# Editing an antibody Fv against a helix-hairpin-helix protein

The target was a helix-hairpin-helix DNA-binding motif class 1 domain-containing protein from an unclassified Acidobacteriota.

Target sequence: MVNINSASVAELDALPGIGAKTAALIVEYRQKNGPFKKVEELMNVRGIGEKNFLKLKPQLSIGAAKADQAQQPQR

Starting Fv, with heavy and light chains each numbered sequentially: VH: EVQLVESGGGLVQPGGSLRLSCAASGFTVGSYEMHWVRQAPGKGLEWVGWILPDAGDSDYADSVKGRFTISADTSKNTAYLQMNSLRAEDTAVYYCARDDWSDAYWGQGTLVTVSS VL: DIQMTQSPSSLSASVGDRVTITCRASQDVRKFLAWYQQKPGKAPKLLIYSATSLKSGVPSRFSGSGSGTDFTLTISSLQPEDFATYYCQQSGLRRDTFGQGTKVEIK

Modelled complex:
Amino acid sequence: MVNINSASVAELDALPGIGAKTAALIVEYRQKNGPFKKVEELMNVRGIGEKNFLKLKPQLSIGAAKADQAQQPQR
Amino acid sequence: EVQLVESGGGLVQPGGSLRLSCAASGFTVGSYEMHWVRQAPGKGLEWVGWILPDAGDSDYADSVKGRFTISADTSKNTAYLQMNSLRAEDTAVYYCARDDWSDAYWGQGTLVTVSS
Amino acid sequence: DIQMTQSPSSLSASVGDRVTITCRASQDVRKFLAWYQQKPGKAPKLLIYSATSLKSGVPSRFSGSGSGTDFTLTISSLQPEDFATYYCQQSGLRRDTFGQGTKVEIK
Repeated sequence: MVNINSASVAELDALPGIGAKTAALIVEYRQKNGPFKKVEELMNVRGIGEKNFLKLKPQLSIGAAKADQAQQPQR
Repeated sequence: EVQLVESGGGLVQPGGSLRLSCAASGFTVGSYEMHWVRQAPGKGLEWVGWILPDAGDSDYADSVKGRFTISADTSKNTAYLQMNSLRAEDTAVYYCARDDWSDAYWGQGTLVTVSS
Repeated sequence: DIQMTQSPSSLSASVGDRVTITCRASQDVRKFLAWYQQKPGKAPKLLIYSATSLKSGVPSRFSGSGSGTDFTLTISSLQPEDFATYYCQQSGLRRDTFGQGTKVEIK
């Protein structure tokens, strides 16, 4: 799982269909607009549309306050 | 050895159509922004549009929107520029480029001349 | 579409001079600004990405500065091979824009 609120450009670039420019745009988006609230908000970033988002979604997380994440069966 | 080779340029009359190809080698078209950029003789660079095939996302300059379409065929590792309703001001060398953020790869261009 | 305005449109300088080219965006483009060099008959060559980052293999006499709307390309000691036209390009919005170019002539 890649945490889109804390992942580096290099970690985001490693995702399928995500190049270095799109990775940089993700980081700039969260710096300007604050942390992503849902993984679907990635589609607000240039270079991420529904087509590639659906392929990425199983690998993504928002991290958030970890207590809820730590109790989820997704581990 | 990333290479981009444009082809399909030539002489076309105003109102005509032409399709340019950008054949890629050394990488797989899909996860990179593929751009078309043109340069009229003696003039500066003008961005035409981009496509990101894996996202299904694209956009175009106002000067060409509605007339030009960028597409990609990942099975042929090729991007295309379909140009319709051509005008004299579309005369330029057309470059294909891959945007790799910390690097950029450009073809050598193909000349399109729109003249009666 | 946003406007990218370069200054000056052209300049002449001597080998060894410090050359400064500016680029102003009509909207905030953050750090998504690139500088290209183009020699006659050739495709453009990337020099600077992300406003300030030097592309691998580009001589260290080239540097970029700025963010937001005002950007500068500096050549600290002009060399004969730096005769070219220089373009800024923004990619921080849905559509890209090039500046109109700056022609650098060597005396």

All structures and binding outcomes here were computed, and none was measured.

## 1. Heavy A55V

Heavy A55, in CDR-H2, lay against G47 and I48 in a loop of the target. The A55V variant was predicted to bind worse than the parent sequence, at this point the starting design, and was set aside.

The mutant could not be placed reliably on the target, so its contacts are unknown. Valine branches right next to the backbone, and it may have been too wide for a spot where alanine came close to the target's main chain.

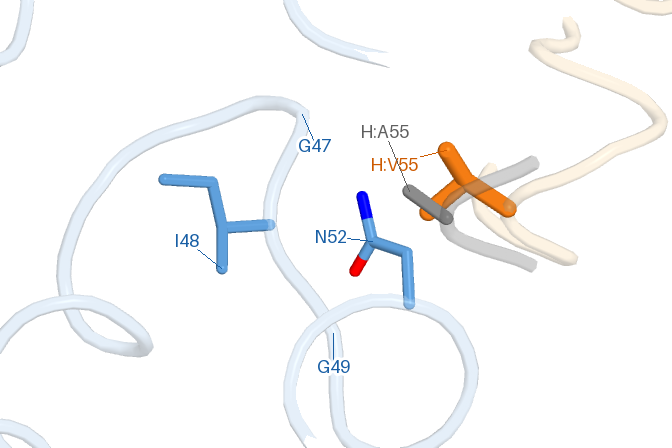
Heavy A55V with target G47, I48, G49 and N52, showing the old side chain in gray, the new one in orange and the target's residues in blue. These views use one predicted model apiece and draw its polar contacts as dashes; a bond that most other predictions lack is treated as absent in the text.

## 2. Light R30F

Light R30, in CDR-L1, formed a salt bridge with E28 on a helix of the target. The R30F change increased the predicted affinity, and this mutant became the parent sequence.

The phenylalanine rested against E28. Across the interface, heavy D57 gained a hydrogen bond to the backbone of target G47. Heavy D54 lost its backbone bond to target N52, while heavy E33 and A55 lost their packing against target K21 and G47, respectively. An exposed salt bridge is often worth little because water competes for both charges, so a ring covering the glutamate's aliphatic stem may have been the better partner. The distant changes could also have contributed.

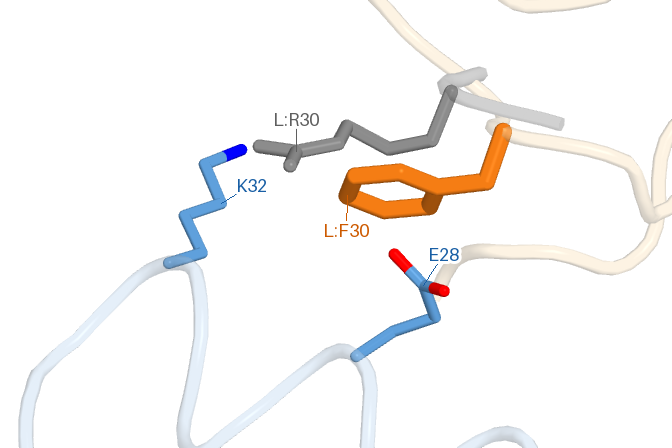
Light R30F with target E28 and K32.

## 3. Light S91I

Light S91, in CDR-L3, hydrogen-bonded to target K21 and used its backbone to bond to target R46. With S91I, predicted binding suffered, and the edit was dropped.

Isoleucine kept the backbone bond to R46 but made only nonpolar contact with K21. Heavy E33 also closed in on K21, and heavy W101 on target A20 and A24, yet the added packing did not compensate. The likely cost was taking a hydroxyl away from the lysine's charged amino group.

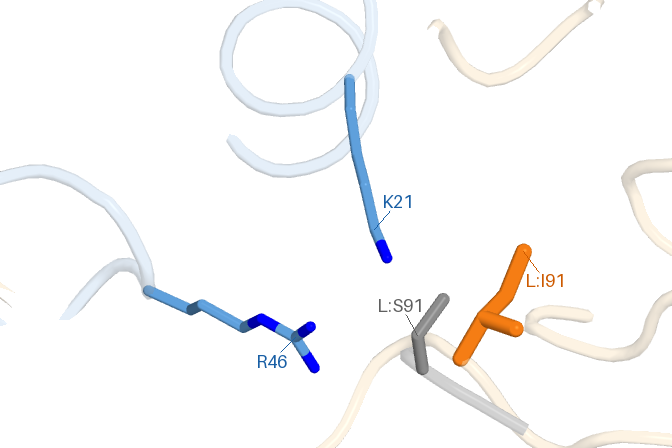
Light S91I with target K21 and R46.

## 4. Light F32I

Light F32, in CDR-L1, lay across A24, L25 and E28 on the target helix. Bearing F32I, the binder was expected to hold the target with about unchanged strength, and the parent sequence stayed as it was.

The shorter isoleucine only grazed those residues. Meanwhile heavy E33 and D99 gained packing against target K21, and heavy A55 against target G47. Either phenylalanine had been contributing little, or these gains offset its removal.

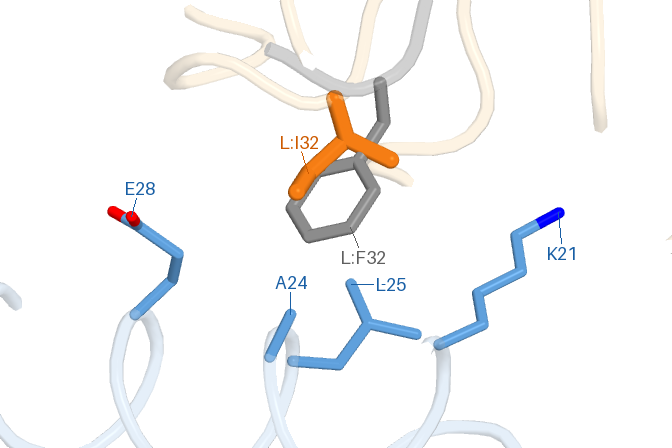
Light F32I with target K21, A24, L25 and E28.

## 5. Heavy W101T

Heavy W101, in CDR-H3, leaned on target K21. The binder bearing W101T was predicted to stick about as well as the parent sequence, and the edit was not carried forward.

Threonine hardly reached K21. The salt bridges from heavy E33 and D99 to that lysine disappeared, as did the contact between light F32 and target A24. In exchange, backbone hydrogen bonds formed from heavy A55 to target K51 and from light S91 to K21. The interface seemed able to settle differently at no net cost, which suggested that neither this tryptophan nor those salt bridges were essential.

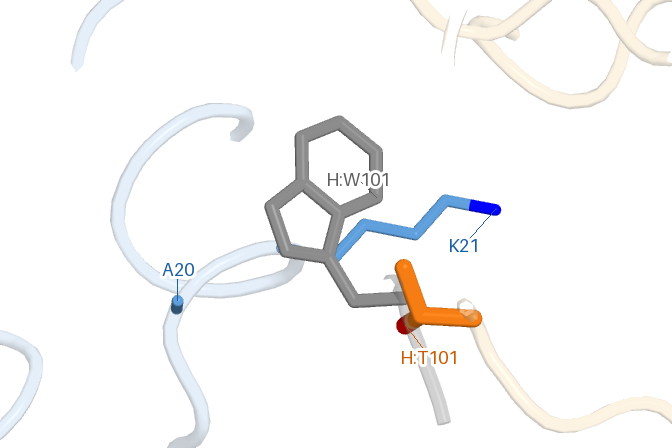
Heavy W101T with target A20 and K21.

## 6. Light S91L

This mutant returned to light S91, with its hydrogen bond to target K21 and its backbone bond to target R46. Modelled binding after S91L was worse than that of the parent sequence, so serine stayed.

Leucine sat against K21 but kept neither bond. Extra packing by heavy E33 and D99 on K21, and by heavy A55 on target G47, did not rescue it. Isoleucine had preserved the R46 bond and still fallen behind, so the common explanation was probably the replacement of a small polar partner for K21 with a bulky hydrocarbon.

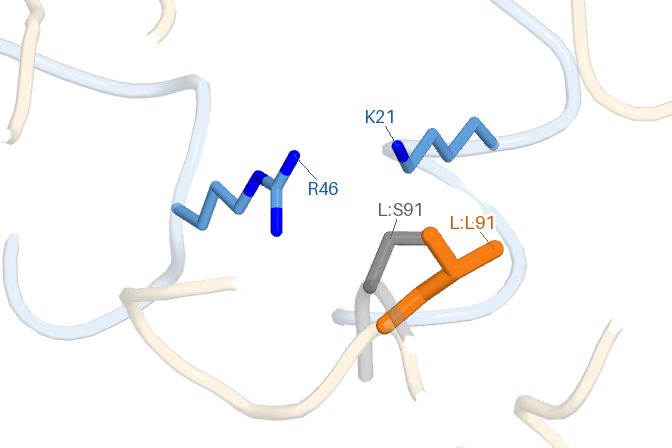
Light S91L with target K21 and R46.

## 7. Heavy P53I

Heavy P53, in CDR-H2, made a hydrogen bond to target K51 through its backbone. The P53I variant bound about equally in the prediction and was not kept.

Isoleucine made the same bond. A main-chain contact can survive a change of side chain as long as the loop holds its shape, and this loop apparently did not need proline for that.

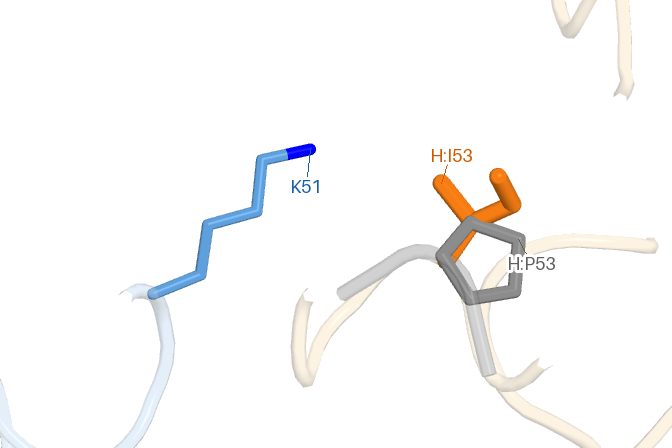
Heavy P53I with target K51.

## 8. Light F32W

In the parent sequence, light F32 still covered target A24, L25 and E28. The F32W change greatly increased the computed affinity, and the mutant, carrying light R30F+F32W, became the new parent sequence.

Tryptophan kept those contacts, extended to target K21 and hydrogen-bonded to E28. An indole suits such a surface: its broad face can cover small hydrophobic residues and the stems of charged ones, while its NH can donate to a carboxylate.

The heavy chain adjusted too. Heavy A55 formed main-chain bonds with target K51 and N52, and heavy D57 gained a bond to the backbone of target I48, while the salt bridges from heavy E33 and D99 to K21 were lost. The gain plausibly came from both the fuller cover of the helix and the better seating of CDR-H2.

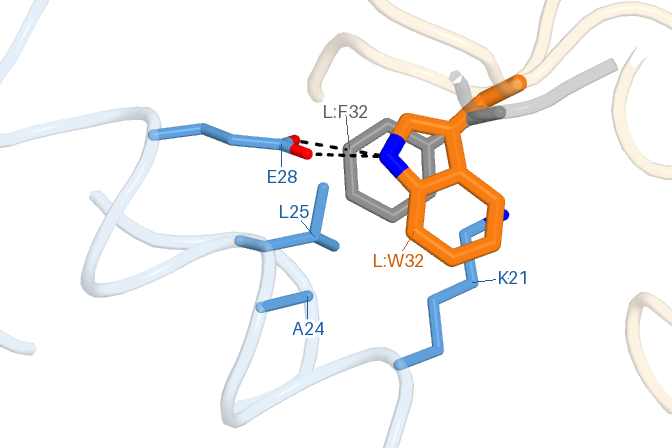
Light F32W with target K21, A24, L25 and E28.

## 9. Light W32Y

Light W32 now spanned target K21, A24, L25 and E28, with a hydrogen bond to E28. With W32Y, predicted binding suffered badly, and tryptophan was retained.

Tyrosine still touched L25 and E28 and still hydrogen-bonded to the glutamate, but it no longer covered K21 or A24. An aromatic ring with a donor was therefore not enough. The breadth of the indole seemed to be what mattered.

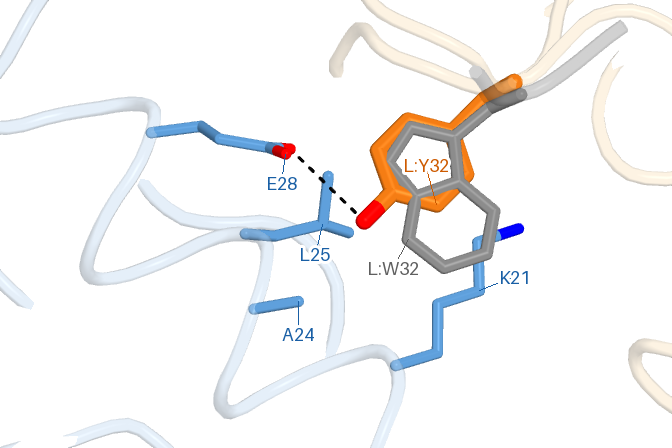
Light W32Y with target K21, A24, L25 and E28.

## 10. Heavy P53F

In the current parent sequence, heavy P53 only brushed target K51. Bearing P53F, the binder was modelled as binding with essentially unchanged strength, and proline stayed.

The new residue's backbone hydrogen-bonded to K51, but its ring found no contact of its own. As with isoleucine, a larger hydrophobic side chain here appeared to have nothing to rest on.

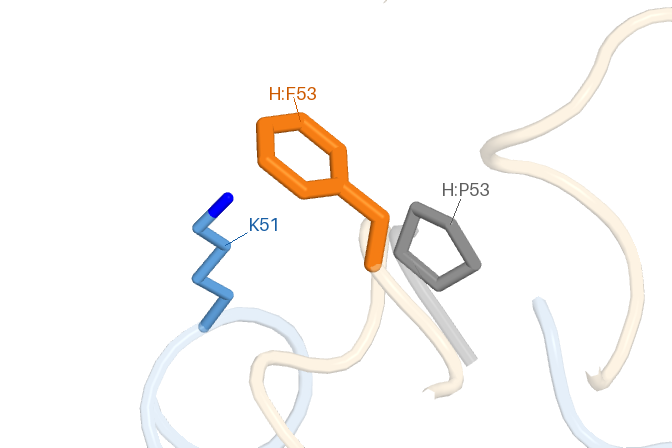
Heavy P53F with target K51.

## 11. Light F30P

Light F30 rested against target E28. The binder bearing F30P was predicted to stick far worse than the parent sequence and was discarded.

Proline made only glancing contact with E28. Nearby, light Q27 lost a hydrogen bond to target K32. Farther away, heavy D57 lost its bond to the backbone of target I48, and heavy W101 came off target K21. Proline both removes the aromatic surface and constrains the backbone, so it may have altered CDR-L1 and with it the seating of the whole Fv.

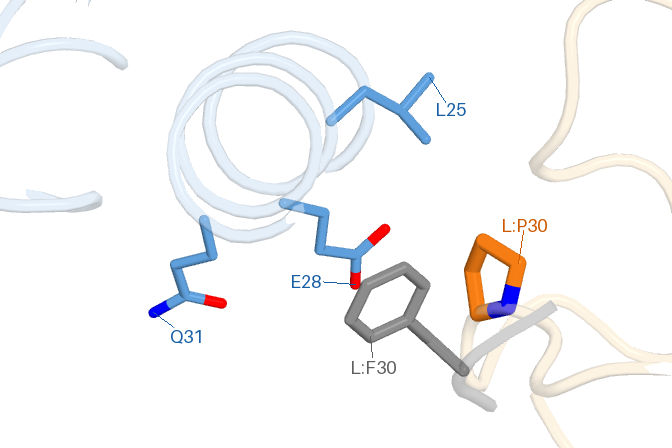
Light F30P with target L25, E28 and Q31.

## 12. Light W32R

Light W32 hydrogen-bonded to target E28 while covering it along with K21, A24 and L25. Computed binding after W32R was far worse than that of the parent sequence, which was kept.

Arginine formed a salt bridge with E28 but gave up the packing along the helix. Heavy E33 regained its salt bridge with K21, whereas heavy A55 lost its backbone bond and packing with target N52, and heavy D57 pulled away from target G49. As at light position 30, pairing a charge with E28 seemed less valuable than laying a suitable ring on the helix.

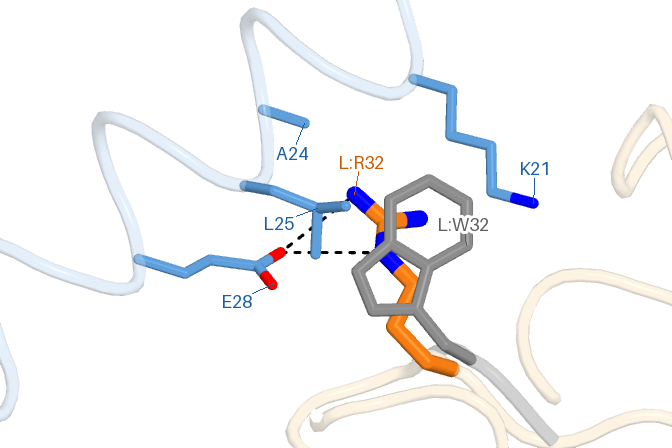
Light W32R with target K21, A24, L25 and E28.

## 13. Heavy D57N

Heavy D57, in CDR-H2, hydrogen-bonded to the backbone of target G47 and I48 and lay against I48 and G49. The D57N variant was expected to bind worse and was not adopted.

Asparagine kept the bond to I48 and the contact with G49, but lost the G47 bond and the packing on I48. Heavy A55 also lost its hold on target N52. Glycine-rich turns often present a cluster of backbone NH groups, and a carboxylate can accept from these with both oxygens. A neutral amide of nearly the same shape probably could not do that job as well.

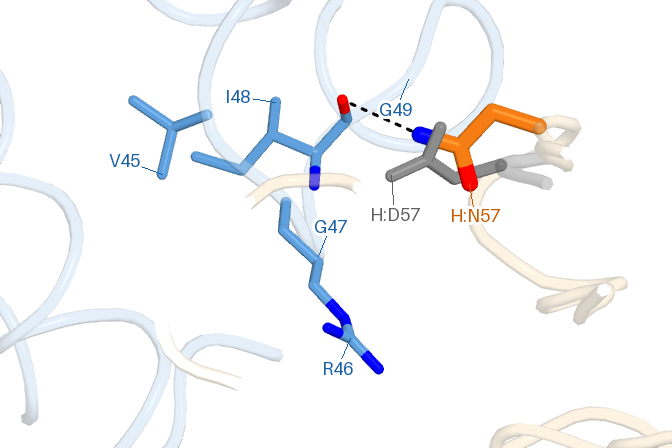
Heavy D57N with target V45, R46, G47, I48 and G49.

## 14. Light F30I

The ring of light F30 lay on target E28. The F30I change sharply decreased the predicted affinity, so phenylalanine remained.

Isoleucine still contacted E28, and heavy W101 picked up target A20. However, the bonds from light Q27 to target K32 and from heavy D57 to the I48 backbone were lost, just as with proline. The local contacts did not explain so large a drop. The flat ring may have supported a pose that hydrophobicity alone could not.

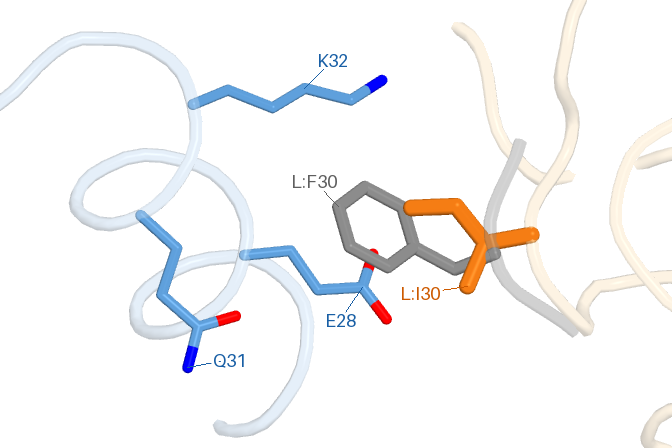
Light F30I with target E28, Q31 and K32.

## 15. Heavy P53D

Heavy P53 sat just within reach of target K51. With P53D, modelled binding was essentially unaffected, and the parent sequence was left alone.

Aspartate made both a backbone hydrogen bond and a salt bridge with K51, while light Q27 lost its bond to target K32. The new ion pair may have been too exposed to add much, or that loss may have cancelled it. Aliphatic, aromatic and acidic replacements had now all been neutral here.

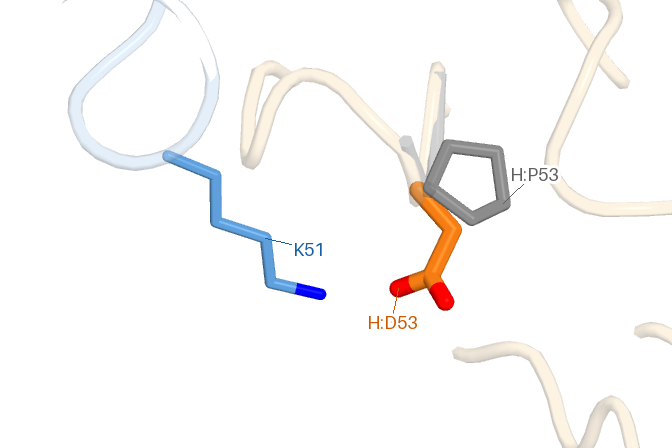
Heavy P53D with target K51.

## 16. Heavy W101M

Heavy W101 still leaned on target K21. Bearing W101M, the binder was predicted to bind about as strongly as before, and the edit was not taken up.

Methionine made the same contact with the lysine. Since threonine had also been tolerated in an earlier parent sequence while scarcely touching it, this side chain probably contributed little.

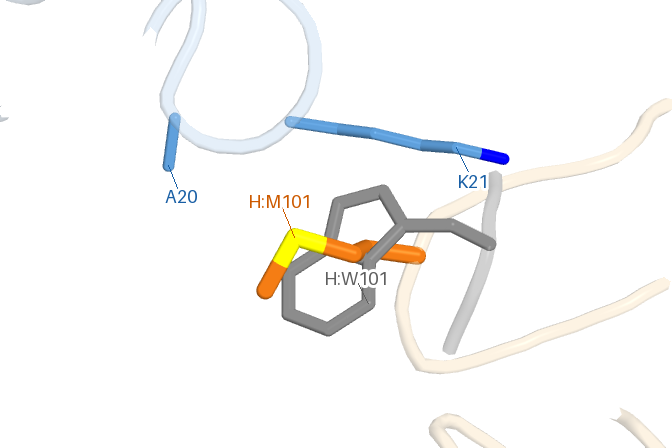
Heavy W101M with target A20 and K21.

## 17. Heavy A55Y

Heavy A55 now made main-chain hydrogen bonds with target K51 and N52 and nestled against N52. The binder bearing A55Y was computed to stick less well than the parent sequence, so alanine stayed.

Tyrosine kept the K51 bond and still touched N52, but the main-chain bond to N52 was gone. Together with the valine result, this suggested that a small side chain is needed to let the two backbones approach closely.

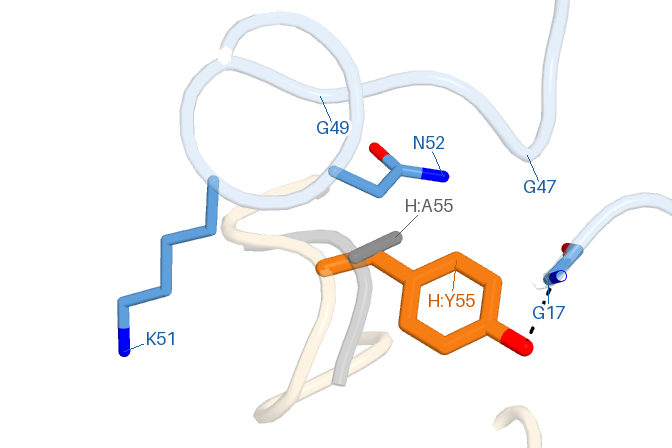
Heavy A55Y with target G17, G47, G49, K51 and N52.

## 18. Heavy G56N

Heavy G56, in CDR-H2, only skimmed target G49, E50 and K51. Predicted binding after G56N was worse than that of the parent sequence, and the edit was dropped.

Asparagine gained contact with K51, but both its neighbours paid for it. Heavy A55 lost its backbone bond to target N52, and heavy D57 lost its hydrogen bond and packing with target I48. Glycine probably allowed the turn, or the close approach, that placed those neighbours.

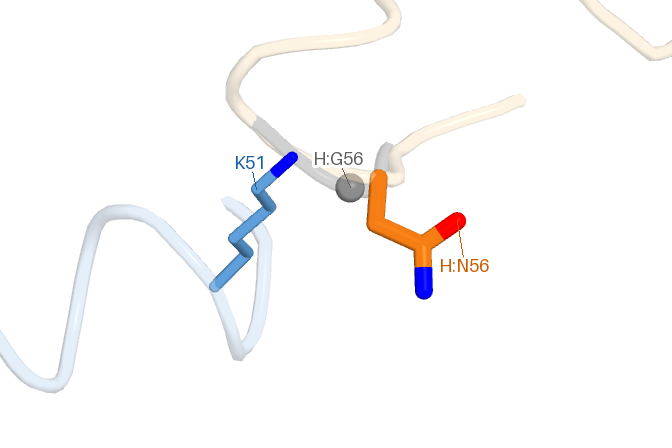
Heavy G56N with target K51.

## The best design and what the target wants

The best design carried light R30F+F32W with the heavy chain unchanged. It was predicted to bind far better than the starting design, and its interface was modelled with confidence.

Final sequence: VH: EVQLVESGGGLVQPGGSLRLSCAASGFTVGSYEMHWVRQAPGKGLEWVGWILPDAGDSDYADSVKGRFTISADTSKNTAYLQMNSLRAEDTAVYYCARDDWSDAYWGQGTLVTVSS VL: DIQMTQSPSSLSASVGDRVTITCRASQDVFKWLAWYQQKPGKAPKLLIYSATSLKSGVPSRFSGSGSGTDFTLTISSLQPEDFATYYCQQSGLRRDTFGQGTKVEIK

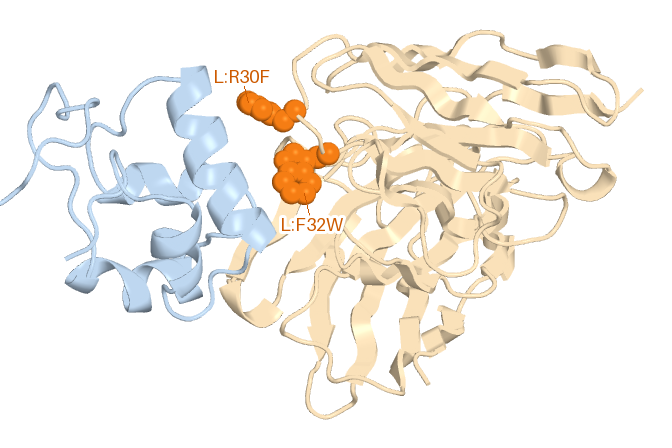
The whole final complex, with the target in pale blue, the binder in pale orange and the side chains that differ from the start as orange spheres.

On the target helix running from K21 to K32, the predictions favored aromatic cover from CDR-L1. Light position 32 did best with tryptophan, which reached from K21 to E28 and hydrogen-bonded to the glutamate. Light position 30 did best with phenylalanine. Arginine at either position, tyrosine at 32, and isoleucine or proline at 30 all fared worse.

Along the target's G47 to N52 stretch, they favored a compact CDR-H2 that bonds to the main chain: alanine at heavy 55, glycine at heavy 56 and aspartate at heavy 57. Added bulk at 55 or 56 and loss of the carboxylate at 57 were changes to avoid. Beside target K21, light 91 did better with a small, hydrogen-bonding serine than with a branched hydrophobic residue.

Target R46 was held by salt bridges from heavy E33 and light D96, packing from heavy W50, and backbone bonds from light S91 and L93. Apart from S91, these were never edited, so their importance remained untested. Heavy 53 and 101 tolerated every replacement tried without a predicted gain. Overall, the predictions favored broad rings on the helix and a close backbone fit at the loop over additional salt bridges.